# Fitting a minibinder to propane 2-monooxygenase

A tryptophan sits in a loop of propane 2-monooxygenase from Actinomycetota, just ahead of a helix rich in aromatic side chains. This patch is part of the site for a 92-residue minibinder.

Target sequence: MTGAANRRQQKTWSMFGDVRRRPTPYEVVTGRFHYHFRRDPVPFEMDPEWSLNQWYLAHREGSPFQVDDWEGFRDPAKLTYRDYVALQHDREIYLDALVDRYEGNGTAATPRSGQANPGQAAPGRPGPGWVDTLRTLFVPLRFPLHVLQMVGLYVGQMAPSSYITNCAHFQAADEMRRIQRIAYWTRVLADAHGDDLARTATARRAWEDGPAWQPLRQTLEHLLIAYDWGEAFTGLNLVVKPAVDTLVNEMFGQLAEANGDRFLAELCTEFARDARRSQDWTQALTGYAIERRPELAGVLDDWVTTWRPRADEGVEGLAELFTTAPRPLAADVTARVREVHDEFLVGTSI

Starting binder: GIFEFLYYNPFYPVDFDYDPDSEEDFKKAVEKIRKELESFDDVIDVELGRFSKYEIHAKITYESDEGEEEIHVSFKYNSDEPIFIPGGLFIF

Every structure and outcome here is a computed prediction, untested at the bench. Each variant is compared with the parent sequence, the best design so far, and its mutations carry forward only if it scores above that parent.

## F26L/F51W/S79I

Problem: What comes of shrinking one phenylalanine, enlarging another and making a loop serine hydrophobic?

Solution: F26L/F51W/S79I scores about level with the parent sequence. In strand 2, W51 keeps the old contacts with target M46, N53 and Y56 and also reaches L57 and E61. However, L26 lets go of target F44, and I79 holds target Y163 only through its backbone. Gains and losses may cancel.

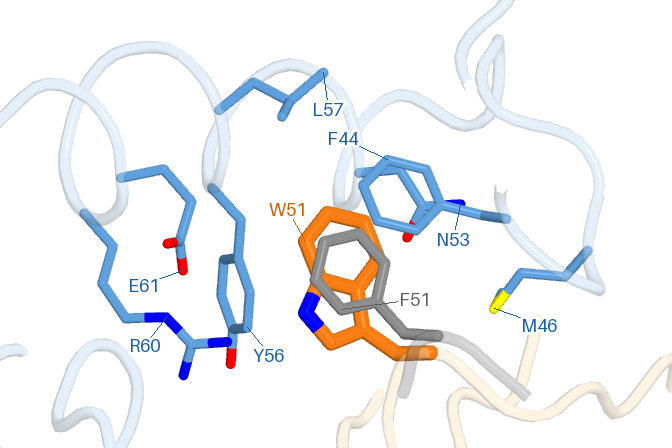
F51W near target M46, N53, Y56, L57 and E61, with the old side chain gray, the new one orange and target residues blue. Throughout, dashed lines are the polar contacts of just the one model drawn; only those that persist from model to model count as bonds in the text.

## L48A/R50E/F92Y

Problem: How does the binder take a trim and a charge reversal in strand 2, plus a terminal tyrosine?

Solution: L48A/R50E/F92Y scores below the parent. Binder L48 and R50 had brushed the target loop around F44, and their replacements make no lasting contact, while Y92 only grazes target W55. Repulsion between the new glutamate and target E45 may contribute.

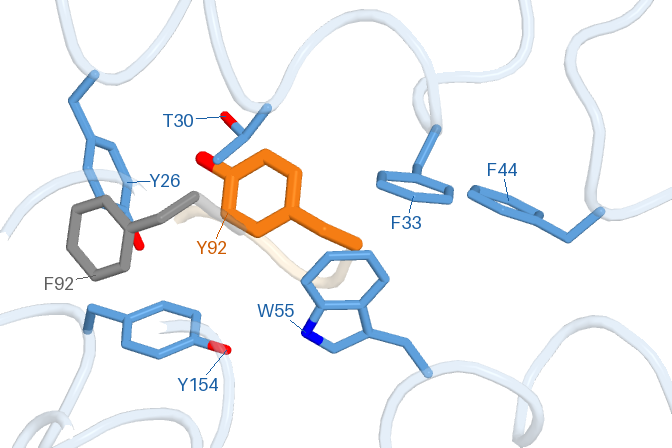
F92Y with target W55, F33 and Y154.

## R34K/F51M/S74K

Problem: What happens with new lysines in helix 2 and strand 4, and methionine at 51?

Solution: R34K/F51M/S74K lands below the parent, with no reliable placement on the target. Methionine lacks the ring that lay against target M46 and Y56, and lysine may crowd the spot where binder S74 skimmed target Y56. Neither effect is isolated.

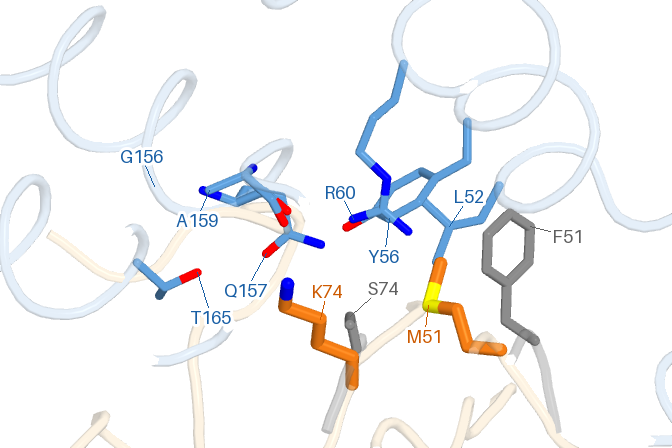
F51M and S74K laid onto the parent's pose, beside target L52, Y56 and R60.

## K27R/F51E/Y77R

Problem: What if two strand aromatics become charged, alongside a conservative helix swap?

Solution: K27R/F51E/Y77R scores far below the parent, and its position on the target is uncertain. Glutamate at 51 would put a charge against target M46 and Y56, a plausible penalty. Binder Y77 bonded to target S162 through its backbone, so that mutation is harder to judge.

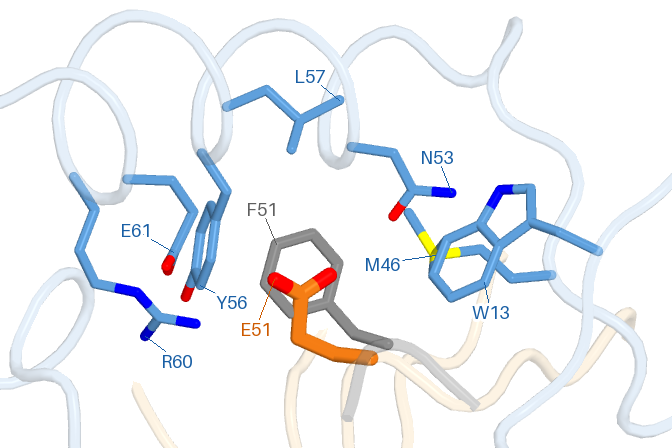
F51E laid onto the parent's pose, among target M46, Y56, L57 and E61.

## F26M/E55M

Problem: How do methionines fare in helix 2 and strand 3?

Solution: F26M/E55M falls far below the parent and yields no trustworthy complex. It removes both the ring resting on target F44 and the carboxylate that forms a salt bridge with target R60. Either loss could be responsible.

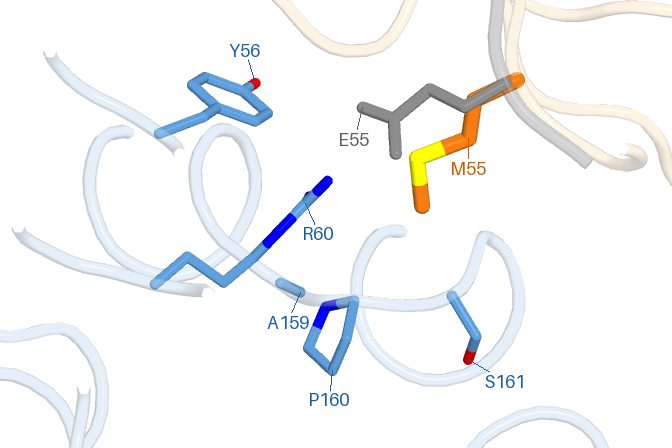
E55M laid onto the parent's pose, near target Y56 and R60.

## G49F/K59L/K76T

Problem: What follows when the strands gain a phenylalanine and give up two lysines?

Solution: G49F/K59L/K76T scores far below the parent, without a dependable pose. Binder K76 had hydrogen-bonded to target T165 and the backbone of G156, Q157 and A159, and threonine is probably too short to do so. The other mutations both alter the surface facing target W50, so blame may be shared.

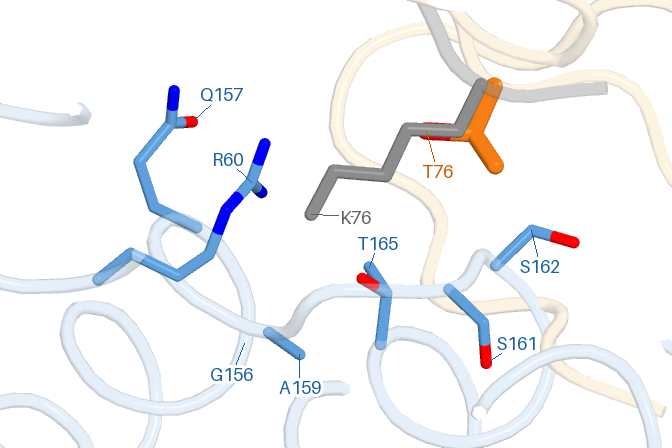
K76T laid onto the parent's pose, with target G156, Q157, A159 and T165.

## G49M/K76V

Problem: What about methionine at 49 and valine at 76, leaving 59 alone?

Solution: G49M/K76V also ends up far below the parent, with no clear docking arrangement. Valine's side chain cannot donate the hydrogen bonds that lysine did. Still, both variants at 76 also replace binder G49, where added bulk could crowd target M46 and W50.

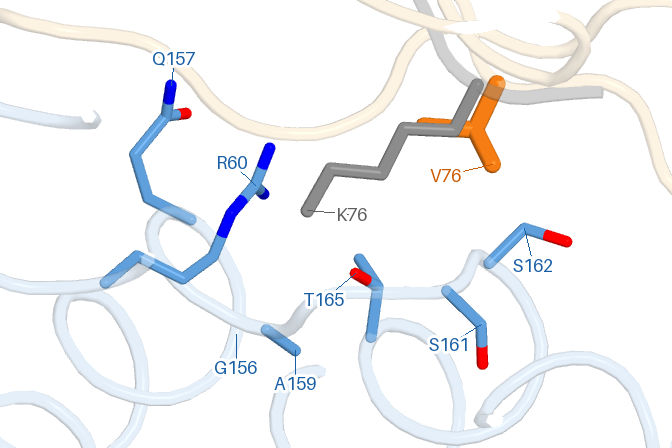
K76V laid onto the parent's pose, with target G156, Q157, A159 and T165.

## P20M/Y54N

Problem: What is the effect of replacing a proline and a tyrosine in the binder's loops?

Solution: P20M/Y54N scores below the parent. N54 hydrogen-bonds to target E71 where tyrosine had leaned against it, and position 20 stays off the interface. The binder shifts, losing hydrogen bonds from its N78 to target S162 and its E81 to target N166. The new contacts apparently do not compensate.

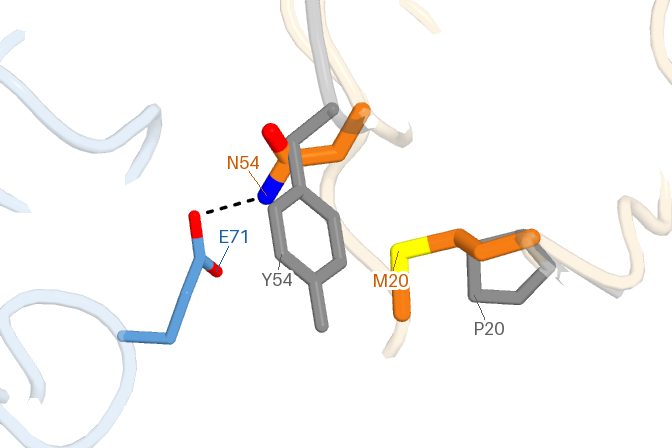
Y54N and P20M, with target E71.

## Y7K/E47K/P82T

Problem: How do lysines in helix 1 and strand 2 combine with threonine in strand 5?

Solution: Y7K/E47K/P82T scores above the parent and replaces it. K47 lies against target W50 as glutamate did, and a lysine may suit that electron-rich ring better. Positions 7 and 82 make no lasting contact. As the pose adjusts, binder S74 and K76 gain hydrogen bonds to target Y56, while K76 loses those to target G156 and T165. No single mutation can claim the gain.

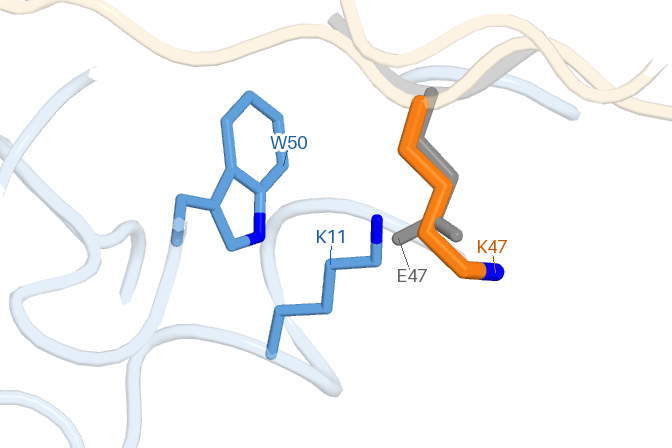
E47K with target W50 and K11.

## G87S

Problem: Does it matter if a glycine in strand 5 gains a small polar side chain?

Solution: G87S scores roughly even with the new parent and is not kept. Glycine's backbone had hydrogen-bonded to target Q157 and H169. Serine instead rests against Q157 and makes its own bond to H169, which looks like a fair exchange.

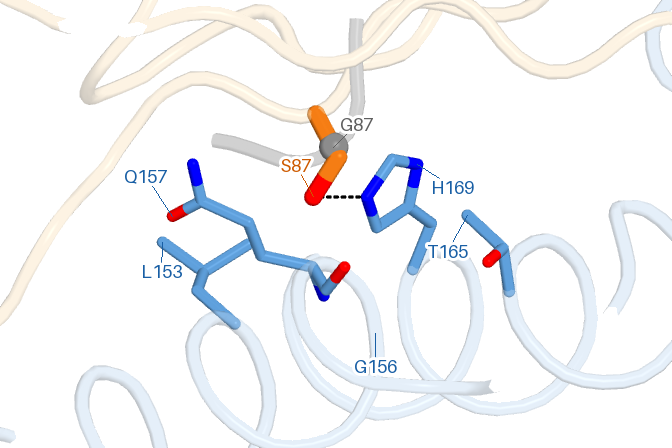
G87S beside target Q157 and H169.

## V30A/K47E/G49K

Problem: What if glutamate returns to 47, lysine moves to 49 and a helix valine shrinks?

Solution: V30A/K47E/G49K drops below the parent. K49 forms a salt bridge with target D47 and E47 hydrogen-bonds to target W50, yet binder S74 and K76 lose their bonds to target Y56. Attractive local contacts can come with costs elsewhere.

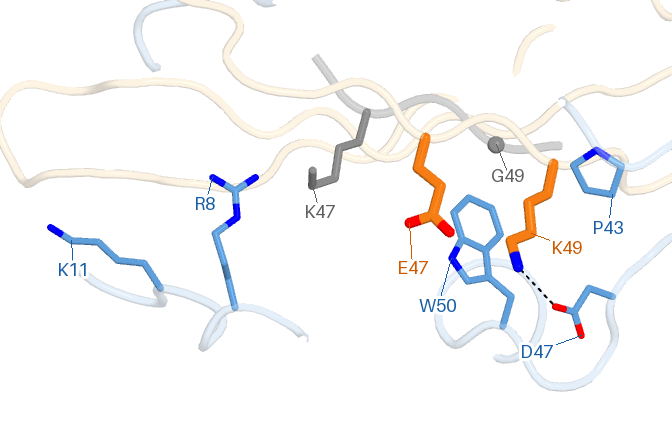
G49K and K47E near target D47 and W50.

## E23D/F51L/V73F

Problem: How does leucine serve at 51, with a shorter acid in helix 2 and a ring in strand 4?

Solution: E23D/F51L/V73F scores below the parent. In the parent's pose, F51 spans target M46, N53, Y56, L57 and E61, whereas leucine reaches only M46 and Y56. Neither D23 nor F73 steadily engages the target. The reduced coverage suggests that 51 needs a broad ring.

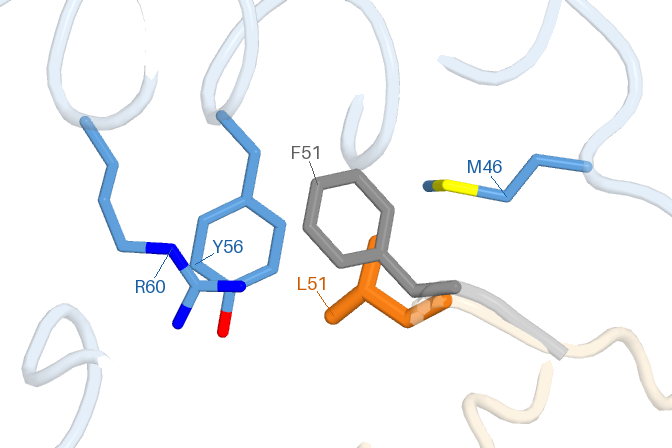
F51L with target M46, Y56 and R60.

## P13S/S39E

Problem: What do serine in strand 1 and glutamate in helix 2 bring?

Solution: P13S/S39E scores above the parent, and both mutations carry forward. Neither old residue held the target; now S13 grazes target Y81, while E39 stays clear. The backbone of nearby binder F11 gains a hydrogen bond to that tyrosine, perhaps because removing proline lets the segment settle differently.

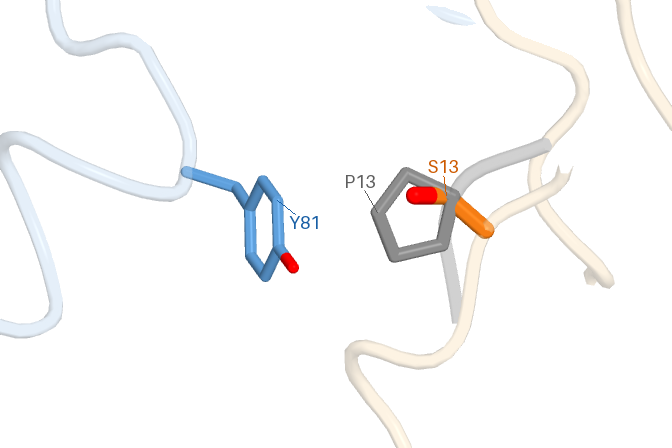
P13S beside target Y81.

## P86L

Problem: What happens when a proline in strand 5 becomes leucine?

Solution: P86L comes in above the parent and takes its place. Both residues merely brush target H169, so direct contact does not explain the gain. In the shifted pose, binder F11 trades its bond to target Y81 for packing against H169 and A173, and binder V30 meets target F44. The benefit may come through the backbone.

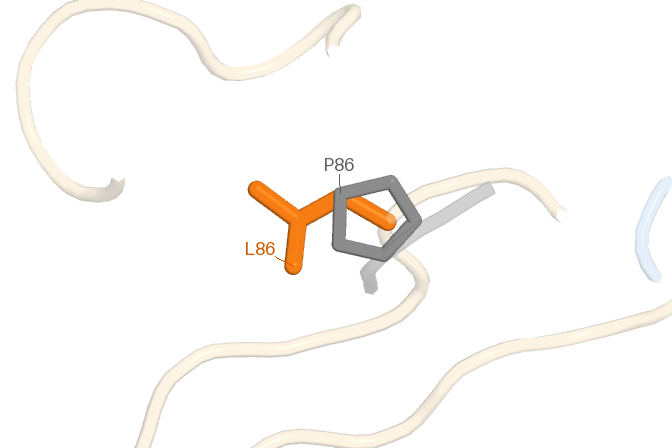
P86L, with no target residue close enough to be drawn.

## E39K/G49K/G87S

Problem: How does a helix charge reversal play out alongside side chains on two strand glycines?

Solution: E39K/G49K/G87S scores below the parent. K49 settles against target W50, but binder F26 and V30 both leave target F44. S87 keeps glycine's light contacts, and K39 makes no steady ones. Since G87S alone was neutral in an earlier parent, suspicion leans toward the lysines.

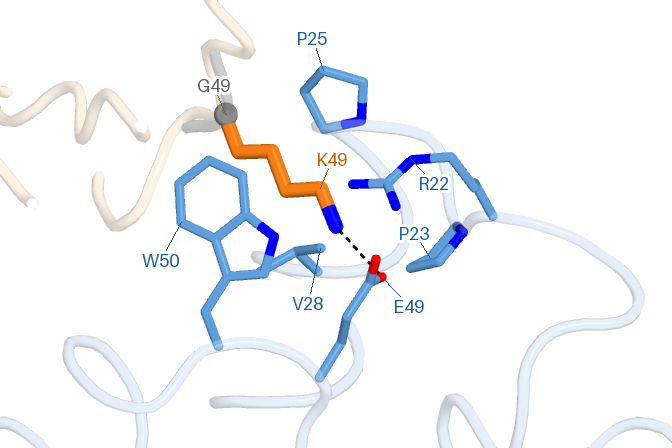
G49K with target E49 and W50.

## S13N/F90L

Problem: What results from asparagine in strand 1 and leucine near the end of strand 5?

Solution: S13N/F90L finishes below the parent. Binder F90 had nestled among target L52, Y56, Q157 and M158, bridging separate helices. Leucine keeps only L52 of these and turns toward target V29 and T30, while N13 just skims target Y81. Losing the bridge is the likelier cause.

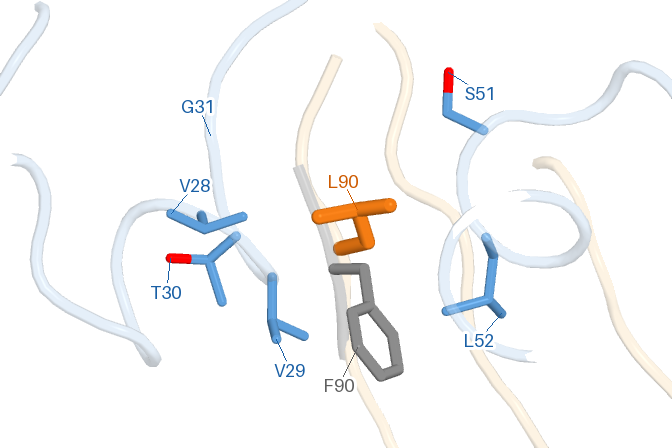
F90L near target V29, T30 and L52.

## Y7K/P13S/S39E/E47K/P82T/P86L

The best design overall carries these six mutations. It scores far above the start, and its interface is predicted with confidence.

Final binder: GIFEFLKYNPFYSVDFDYDPDSEEDFKKAVEKIRKELEEFDDVIDVKLGRFSKYEIHAKITYESDEGEEEIHVSFKYNSDETIFILGGLFIF

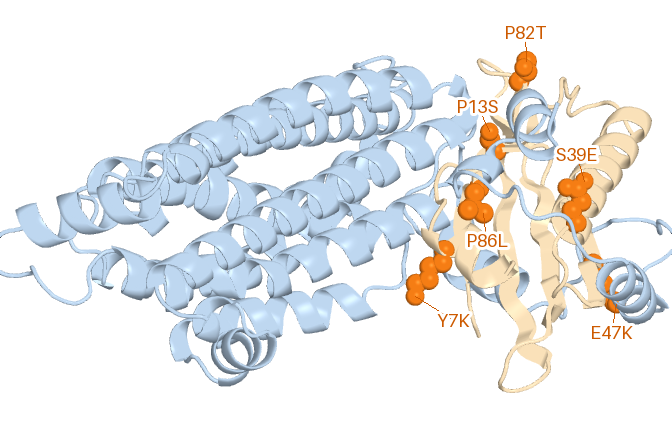
The final complex, with the target pale blue, the binder pale orange and side chains that differ from the start as orange spheres.

## What this target wants from a binder

The predictions favor aromatic coverage of the target helix around Y56, supplied by binder F51, H57 and F90. At 51, tryptophan appears tolerated, while variants carrying methionine, leucine or glutamate score lower. Binder F26 and V30 offer a hydrophobic surface to target F44, and the long side chains of binder K47 and K59 rest on target W50.

The favored polar contacts seem to depend on reach and charge. Binder K76 extends to the target backbone at G156, Q157 and A159. Binder E55, D80 and R50 pair with target R60, R74 and E45, respectively, and binder residues 77 to 80 hydrogen-bond along target S162 and Y163.

The predictions argue against bulk at binder position 49, short side chains at 76, a neutral residue at 55 and removing the rings at 51, 54 or 90, although all these lessons come from combined mutations. Every improving variant replaces a proline that has little or no target contact, at 13, 82 or 86. The variant replacing loop P20 scores lower, so the pattern favors revisiting prolines in the strands while preserving the central contacts.